# Shaping a helical minibinder against TnpV

The starting design was a 68-residue minibinder with three helices, and it had no well-defined way of sitting on its target, the TnpV protein from Ruminococcus. The target sequence may represent just one domain of that protein.

Target: MSESREKALLATYGEWGTRYRRYLIDHDKEKYYTLLSAGEFFNYITEINMKAEHLYDKTVRDLEAKKQITTELKKSDPNLWQNKMNAIEKQAEEFVLRMMILSEK

Starting design: MSEKEKIEKYEELKKKIEILIKELKEKGFSEKEIKRFESIMKKALNNGNLKNVEDVIEDIKFYPEEER

The predicted pose of the binder on its target:
Amino acid sequence: MSESREKALLATYGEWGTRYRRYLIDHDKEKYYTLLSAGEFFNYITEINMKAEHLYDKTVRDLEAKKQITTELKKSDPNLWQNKMNAIEKQAEEFVLRMMILSEK
Amino acid sequence: MSEKEKIEKYEELKKKIEILIKELKEKGFSEKEIKRFESIMKKALNNGNLKNVEDVIEDIKFYPEEER
Repeated sequence: MSESREKALLATYGEWGTRYRRYLIDHDKEKYYTLLSAGEFFNYITEINMKAEHLYDKTVRDLEAKKQITTELKKSDPNLWQNKMNAIEKQAEEFVLRMMILSEK
Repeated sequence: MSEKEKIEKYEELKKKIEILIKELKEKGFSEKEIKRFESIMKKALNNGNLKNVEDVIEDIKFYPEEER
């Protein structure tokens, strides 16, 4: 049941949008109510989700370039490539979450 | 959407709101939260944007019970 509800939230709002919706409910409930009352909540959250997805993809690409994580590395040492990718993906995730909260405050 | 379809959708959404309010009471939500959600849903319905009303109703169904 909570898994089914989580899947519905992810399908409705996206991963980043679902996280930001929960942030509003926990930390800025009046903004949550205001957006719902205005009929703007879905568009607001889904726009944030789309912006976050774009920022995440860009951040991963920038970190790949900065840390020289290449297709040649993937071919020659796939385990090292995966470890490096996991690290930058985590870093990108943390960056996007911070930016999402700061820019929407 | 034809005028007849809009009226039918409006009445359908009114019933969904009543059902959701009953469900929130059964789940033990506070009267303050229930009144807030009822006001939100009814205001959205009266504004006439039926798709957004549907979206509001569905979002409130996702509202976590542990967030009292």

Every structure and every effect on binding described here was predicted by computer, and none was measured. Each step mutated the running best, which at first was the starting design, and was compared with it.

## The binder's second and third helices

Step 1, F37N+N52H, was predicted to be deleterious. It replaced the aromatic Phe37 in the binder's second helix with a small amide, and Asn52 in the third helix with an imidazole ring. Neither parent nor variant was placed reliably on the target, so no contact could account for the difference.

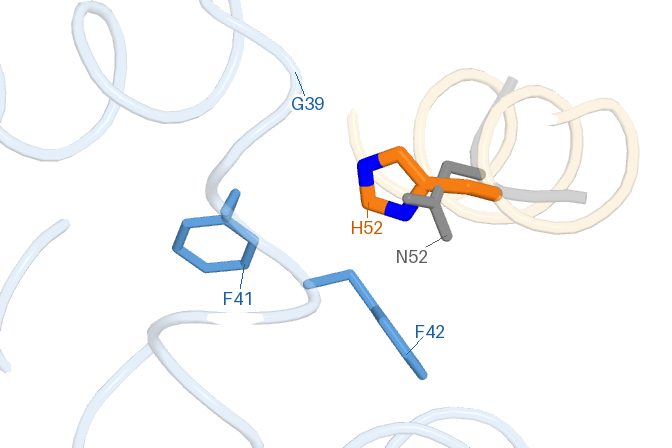
N52H beside target Gly39, Phe41 and Phe42, with the old binder laid onto the new pose; in the close-ups the old side chain is gray, the new one orange and the target's residues blue. The close-ups each come from a single predicted structure, whose polar contacts are dashed; the discussion ignores those that don't recur across predictions.

Computed binding also went down in step 2, F37V+N52Q. Valine kept binder position 37 hydrophobic but made it smaller, while glutamine lengthened the amide at 52. The placement remained uncertain and offered no explanation.

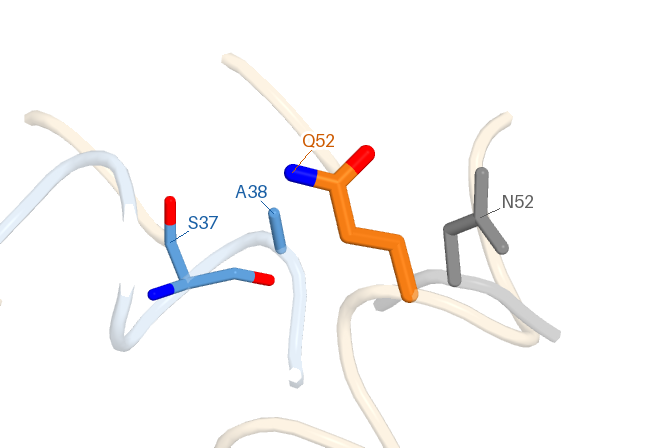
N52Q near target Ser37 and Ala38, with the old binder laid onto the new pose.

Step 3, F37Q+K61R, was expected to hurt as well. Binder position 37 became polar, position 61 in the third helix kept its positive charge, and again no dependable pose emerged. All three variants had given up Phe37, which hinted that its ring was useful, but each also carried another mutation. The starting design remained the running best.

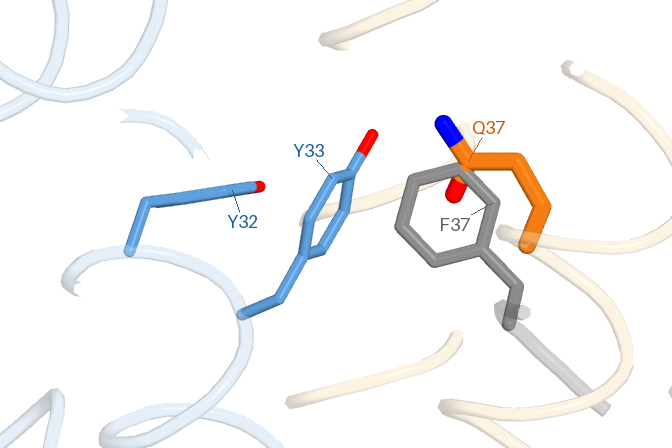
F37Q with target Tyr32 and Tyr33.

In step 4, V56L+D59E was predicted to boost binding. Each mutation lengthened a side chain in the binder's third helix by one carbon, and the complex now took on a defined arrangement. Binder Leu56 rested against target Leu36. Binder Glu59 formed a salt bridge with target Arg21, hydrogen-bonded to Tyr13 and Tyr32, and lay against Arg21, Tyr32 and Phe41.

That site suited a carboxylate, since an arginine offers a countercharge and tyrosine hydroxyls donate hydrogen bonds. Glutamate plausibly reached partners that aspartate could not, although this step did not separate its contribution from the leucine's. Both mutations were carried forward.

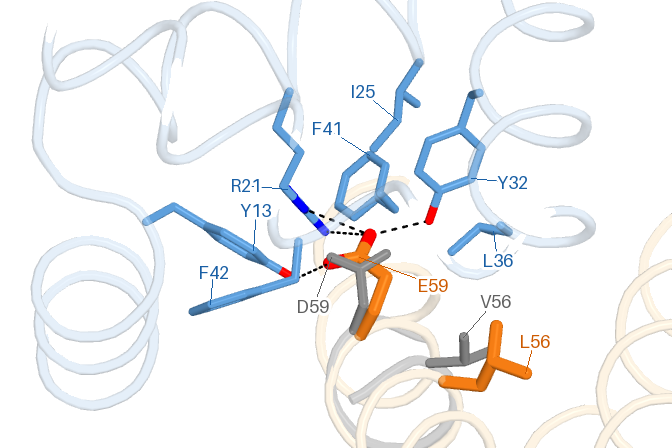
V56L and D59E among target Tyr13, Arg21, Ile25, Tyr32, Leu36, Phe41 and Phe42.

## Around target Tyr32 and Leu36

Step 5, E58Q+Y63F, was predicted to be about neutral. In the binder's third helix, Gln58 kept the hydrogen bond that Glu58 had made to target Thr12, so that bond did not require a charge. In the loop after this helix, binder Tyr63 had lain against target Ile25 and Tyr32 and hydrogen-bonded to Lys29. Phe63 lacked the hydroxyl and lost that bond, but touched all three residues.

Elsewhere, binder Phe37 lost contact with target Tyr32, and binder Phe62 with target Arg5. The hydroxyl at 63 appeared dispensable in this combination, and the running best was unchanged.

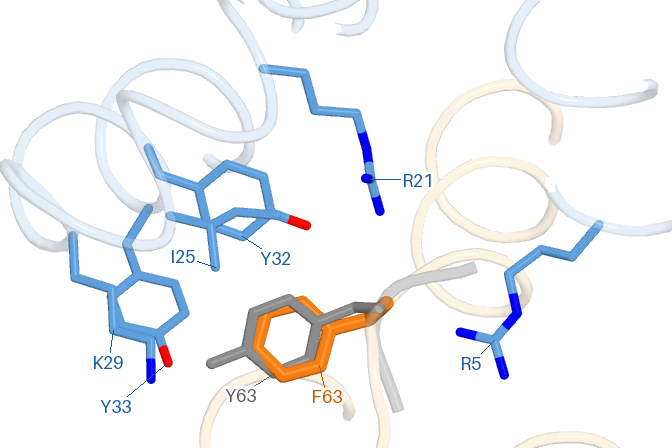
Y63F with target Arg5, Arg21, Ile25, Lys29, Tyr32 and Tyr33.

R36L+Y63I, in step 6, was predicted to diminish binding sharply. Arg36 in the binder's second helix had formed a salt bridge with target Glu30 and leaned on Tyr33. Leucine could not supply that charge, and isoleucine at binder position 63 offered neither a flat ring nor a hydroxyl. The variant had no reliable pose, and either loss, or both, could have been responsible.

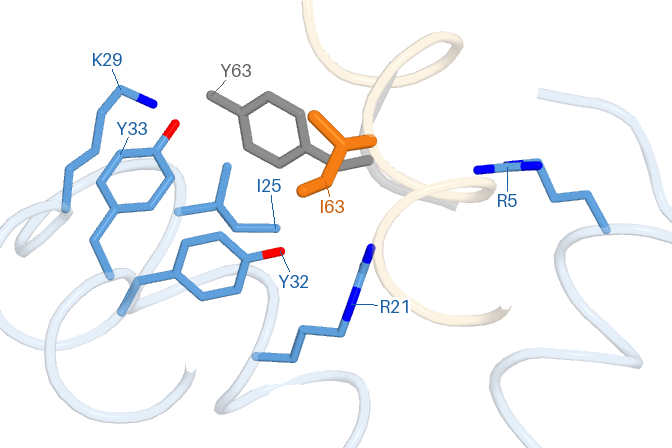
Y63I with target Arg5, Arg21, Ile25, Lys29, Tyr32 and Tyr33.

Computed binding fell steeply in step 7, L56E+E59K. The first mutation put a charge where binder Leu56 had met the hydrophobic target Leu36. The second reversed the charge that had paired with target Arg21 and accepted hydrogen bonds from Tyr13 and Tyr32. The defined pose disappeared. Both substitutions looked chemically mismatched, but their effects could not be told apart.

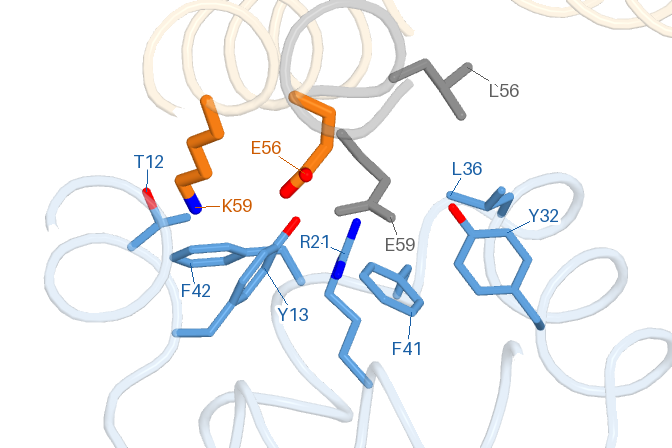
L56E and E59K, laid onto the earlier design's pose, with target Thr12, Tyr13, Arg21, Tyr32, Leu36, Phe41 and Phe42.

## Target Leu9, Arg21 and the neighbouring aromatic residues

Step 8, the single mutation F62L, was predicted to be beneficial. Near the end of the binder's third helix, Phe62 had spread across target Arg5, Ala8, Leu9 and Tyr13. Leu62 kept only Leu9 from that set, but its backbone now hydrogen-bonded to target Arg21. Binder Ile40 also came into contact with target Tyr33.

One reading was that the less bulky leucine let the helix settle more favorably while preserving a hydrophobic contact. Touching more of the target had not made phenylalanine the better residue. Leu62 joined the running best.

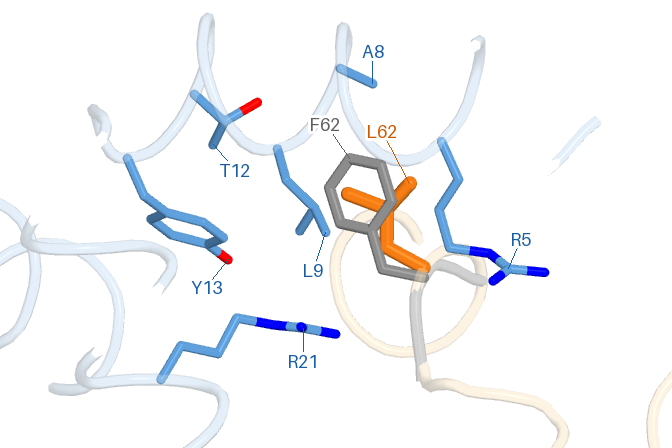
F62L with target Arg5, Ala8, Leu9, Thr12, Tyr13 and Arg21.

Step 9, F37G+L56I, was expected to hurt a great deal. Binder Phe37 had packed against target Tyr32 and Tyr33, whereas Gly37 made no lasting contact. Binder Ile56 still met target Leu36, as leucine had. Nearby, binder Ile40 moved from target Leu36 to Ser37, and binder Glu33 gained a hydrogen bond to target Tyr33. The salt bridge from binder Glu65 to target Arg5 was lost.

Glycine was the likelier cause, because it removed the aromatic packing and tends to destabilize helices. A cost from the differently branched isoleucine could not be excluded.

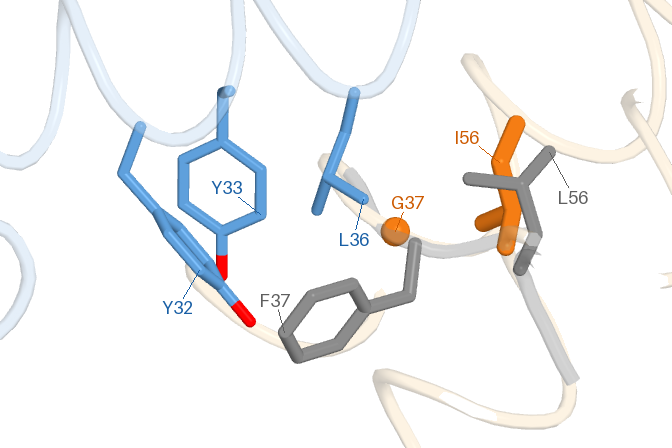
F37G and L56I with target Tyr32, Tyr33 and Leu36.

With E59D+E65P in step 10, computed binding went far down. Aspartate kept the charge at binder position 59 but shortened its reach toward target Tyr13, Arg21 and Tyr32. Proline in the binder's terminal loop removed the acid that had paired with target Arg5 and restricted the backbone. No trustworthy pose remained. This fitted the idea that length mattered at 59, as the starting design had also carried aspartate there, though the proline confounded the comparison.

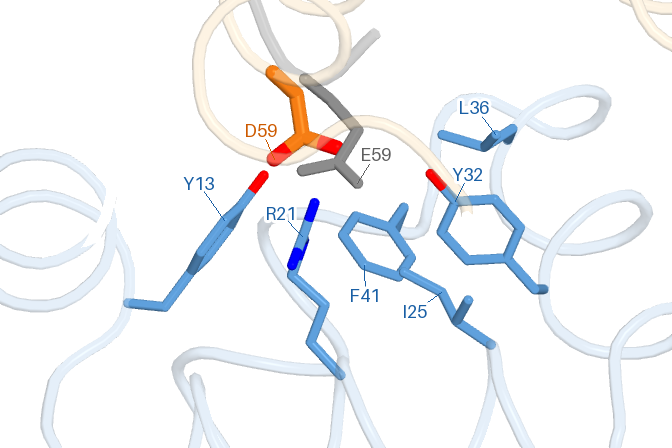
E59D, laid onto the earlier design's pose, with target Tyr13, Arg21, Ile25, Tyr32, Leu36 and Phe41.

Step 11, E59A alone, was predicted to be strongly deleterious. Alanine suits helices well, but its methyl group could replace neither the glutamate's salt bridge to target Arg21 nor its hydrogen bonds to Tyr13 and Tyr32. The binder no longer found a definite position. With nothing else changed, this step identified binder Glu59 as an anchor of the modelled interface.

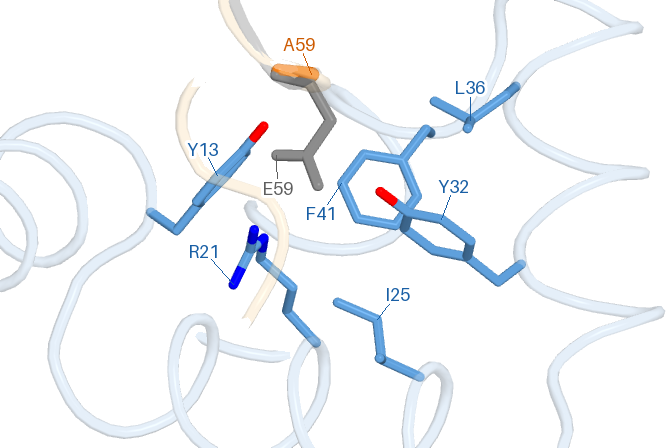
E59A, laid onto the earlier design's pose, with target Tyr13, Arg21, Ile25, Tyr32, Leu36 and Phe41.

In step 12, L62E was inferior by the score. Binder Glu62 retained the contact with target Leu9 and the backbone hydrogen bond to Arg21, and it added packing and a salt bridge with Arg5. However, binder Glu65 lost its own bridge to Arg5. Binder Glu67 lost a bridge to target Lys29, along with an unfavorable approach to Asp26, while binder Ile40 gained contact with target Ser37.

The new salt bridge thus seemed only to replace an existing one, perhaps at the cost of holding a charge beside the hydrophobic Leu9. Leu62 stayed.

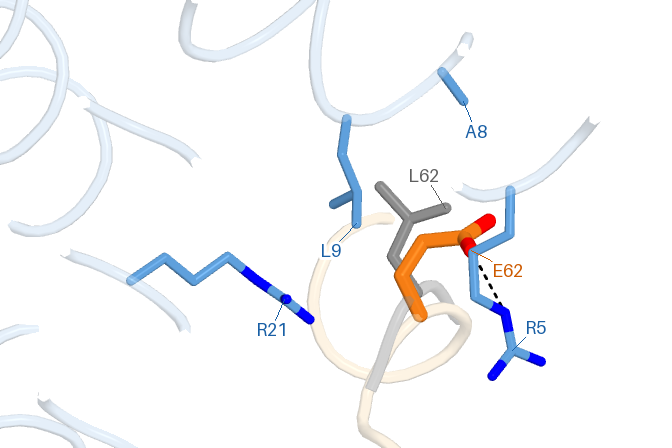
L62E with target Arg5, Ala8, Leu9 and Arg21.

Step 13, E59L+P64A, was predicted to diminish binding greatly. Leucine gave binder position 59 bulk without any means of pairing with target Arg21 or the tyrosine hydroxyls. Alanine replaced the binder's rigid loop residue Pro64, which had rested on target Ile25. The placement became uncertain again. Given the result with E59A, losing the glutamate may have sufficed, so little could be concluded about the proline.

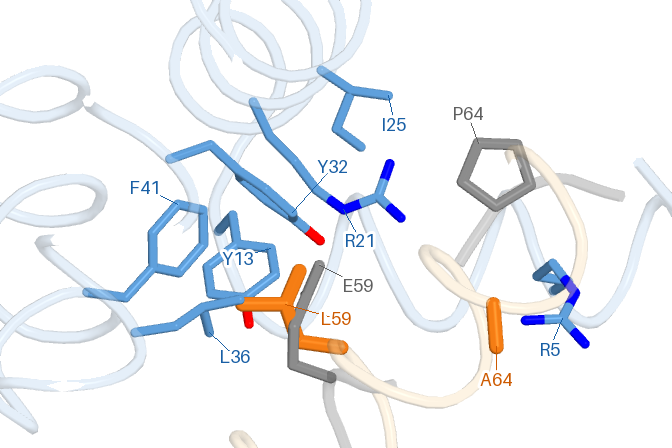
E59L and P64A with target Arg5, Tyr13, Arg21, Ile25, Tyr32, Leu36 and Phe41.

## From target Phe42 to the binder's terminal loop

Computed binding went up in step 14, Y10R+E58Y. Position 10, in the binder's first helix, had no persistent contact with the target as either tyrosine or arginine. Binder Glu58 had none by this stage either, its earlier hydrogen bond to target Thr12 having lapsed. Tyr58 hydrogen-bonded to Thr12 and packed against both Thr12 and Phe42. Binder Asp55 and Glu59 also came to touch target Phe42, while the bridge between binder Glu65 and target Arg5 disappeared.

Tyrosine can serve a polar neighbour and an aromatic one at once, so the contacts pointed toward E58Y. An indirect contribution from Y10R remained possible, and both were carried forward.

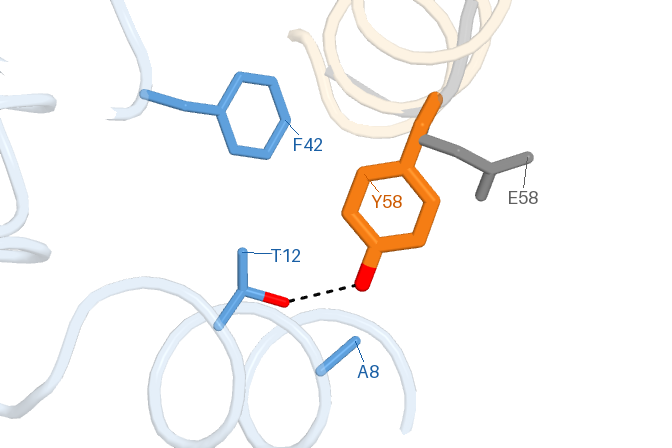
E58Y with target Ala8, Thr12 and Phe42.

Step 15, E59V, was expected to hurt severely. Binder Glu59 had by now added target Phe42 to its neighbours, while keeping its bonds to Tyr13, Arg21 and Tyr32. The short, nonpolar valine could make none of those bonds, and the pose was lost. Even with binder Tyr58 in place, the interface evidently depended on the glutamate.

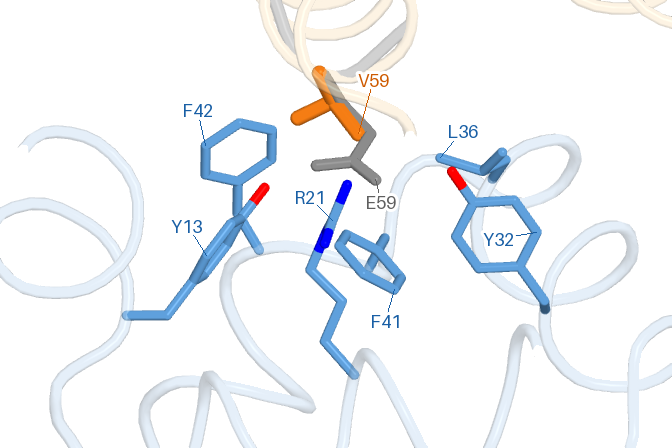
E59V, laid onto the earlier design's pose, with target Tyr13, Arg21, Tyr32, Leu36, Phe41 and Phe42.

Step 16, L62I+Y63F, was far inferior by the score. Binder Ile62 still touched target Leu9 and now also Arg5, and its backbone hydrogen bond switched from Arg21 to Arg5. Binder Phe63 stayed on target Ile25 and Tyr32 but lost the bond to Lys29. Further along the loop, binder Glu65 gained packing and a salt bridge with target Arg5, while binder Glu67 lost its bridge to Arg22. Binder Glu33 gained a hydrogen bond to target Tyr33.

Because Y63F had been tolerated in step 5, suspicion fell on isoleucine, whose branch close to the backbone may have shifted the end of the helix. That earlier background was different, however, and these exchanges of contacts did not fully explain so large a drop.

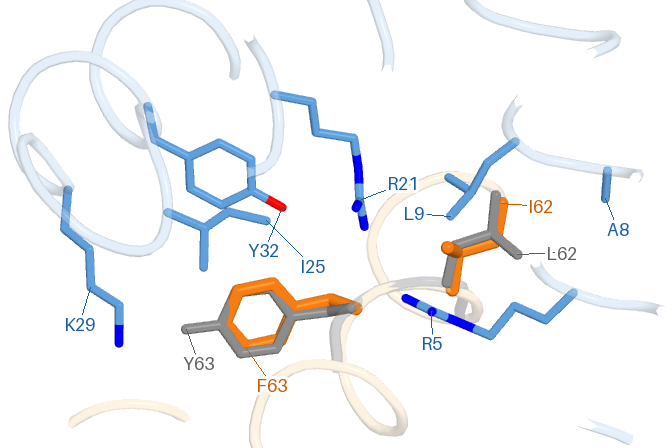
L62I and Y63F with target Arg5, Ala8, Leu9, Arg21, Ile25, Lys29 and Tyr32.

## What this surface of TnpV asks of a binder

The best design overall came from step 14 and carried Y10R+V56L+E58Y+D59E+F62L. It was predicted to bind far better than the starting design, and its modelled interface was well defined.

Final design: MSEKEKIEKREELKKKIEILIKELKEKGFSEKEIKRFESIMKKALNNGNLKNVEDLIYEIKLYPEEER

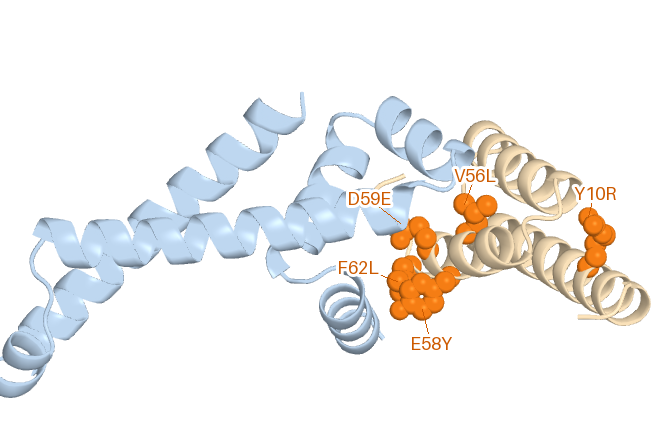
The whole final complex, with the target pale blue, the binder pale orange and the side chains that differ from the start as orange spheres.

Above all, the predictions favored glutamate at binder position 59, with the charge and reach to engage target Arg21, Tyr13 and Tyr32. Around it they favored leucine at 56 against target Leu36, tyrosine at 58 against Thr12 and Phe42, and leucine at 62 against Leu9, with its backbone bonded to Arg21. Of these three, only Leu62 was tested by single mutations.

The best model also used aromatic rings at binder position 37, against target Tyr32 and Tyr33, and at 63, against Ile25 and Tyr32. Binder Ile40 and Pro64 added hydrophobic packing, and salt bridges joined binder Glu33, Arg36 and Glu67 to target Lys29, Glu30 and Arg22, respectively. Like charges remained close at binder Lys27 and target Arg5, and at binder Glu67 and target Asp26, but no step mutated either binder residue.

The predictions argued most firmly against a nonpolar residue at binder position 59, and also against phenylalanine or glutamate in place of Leu62. On the weaker evidence of paired mutations, they discouraged a shorter acid or a positive charge at 59, an acid at 56, isoleucine at 62, loss of Arg36, and removal of the ring at 37 or 63.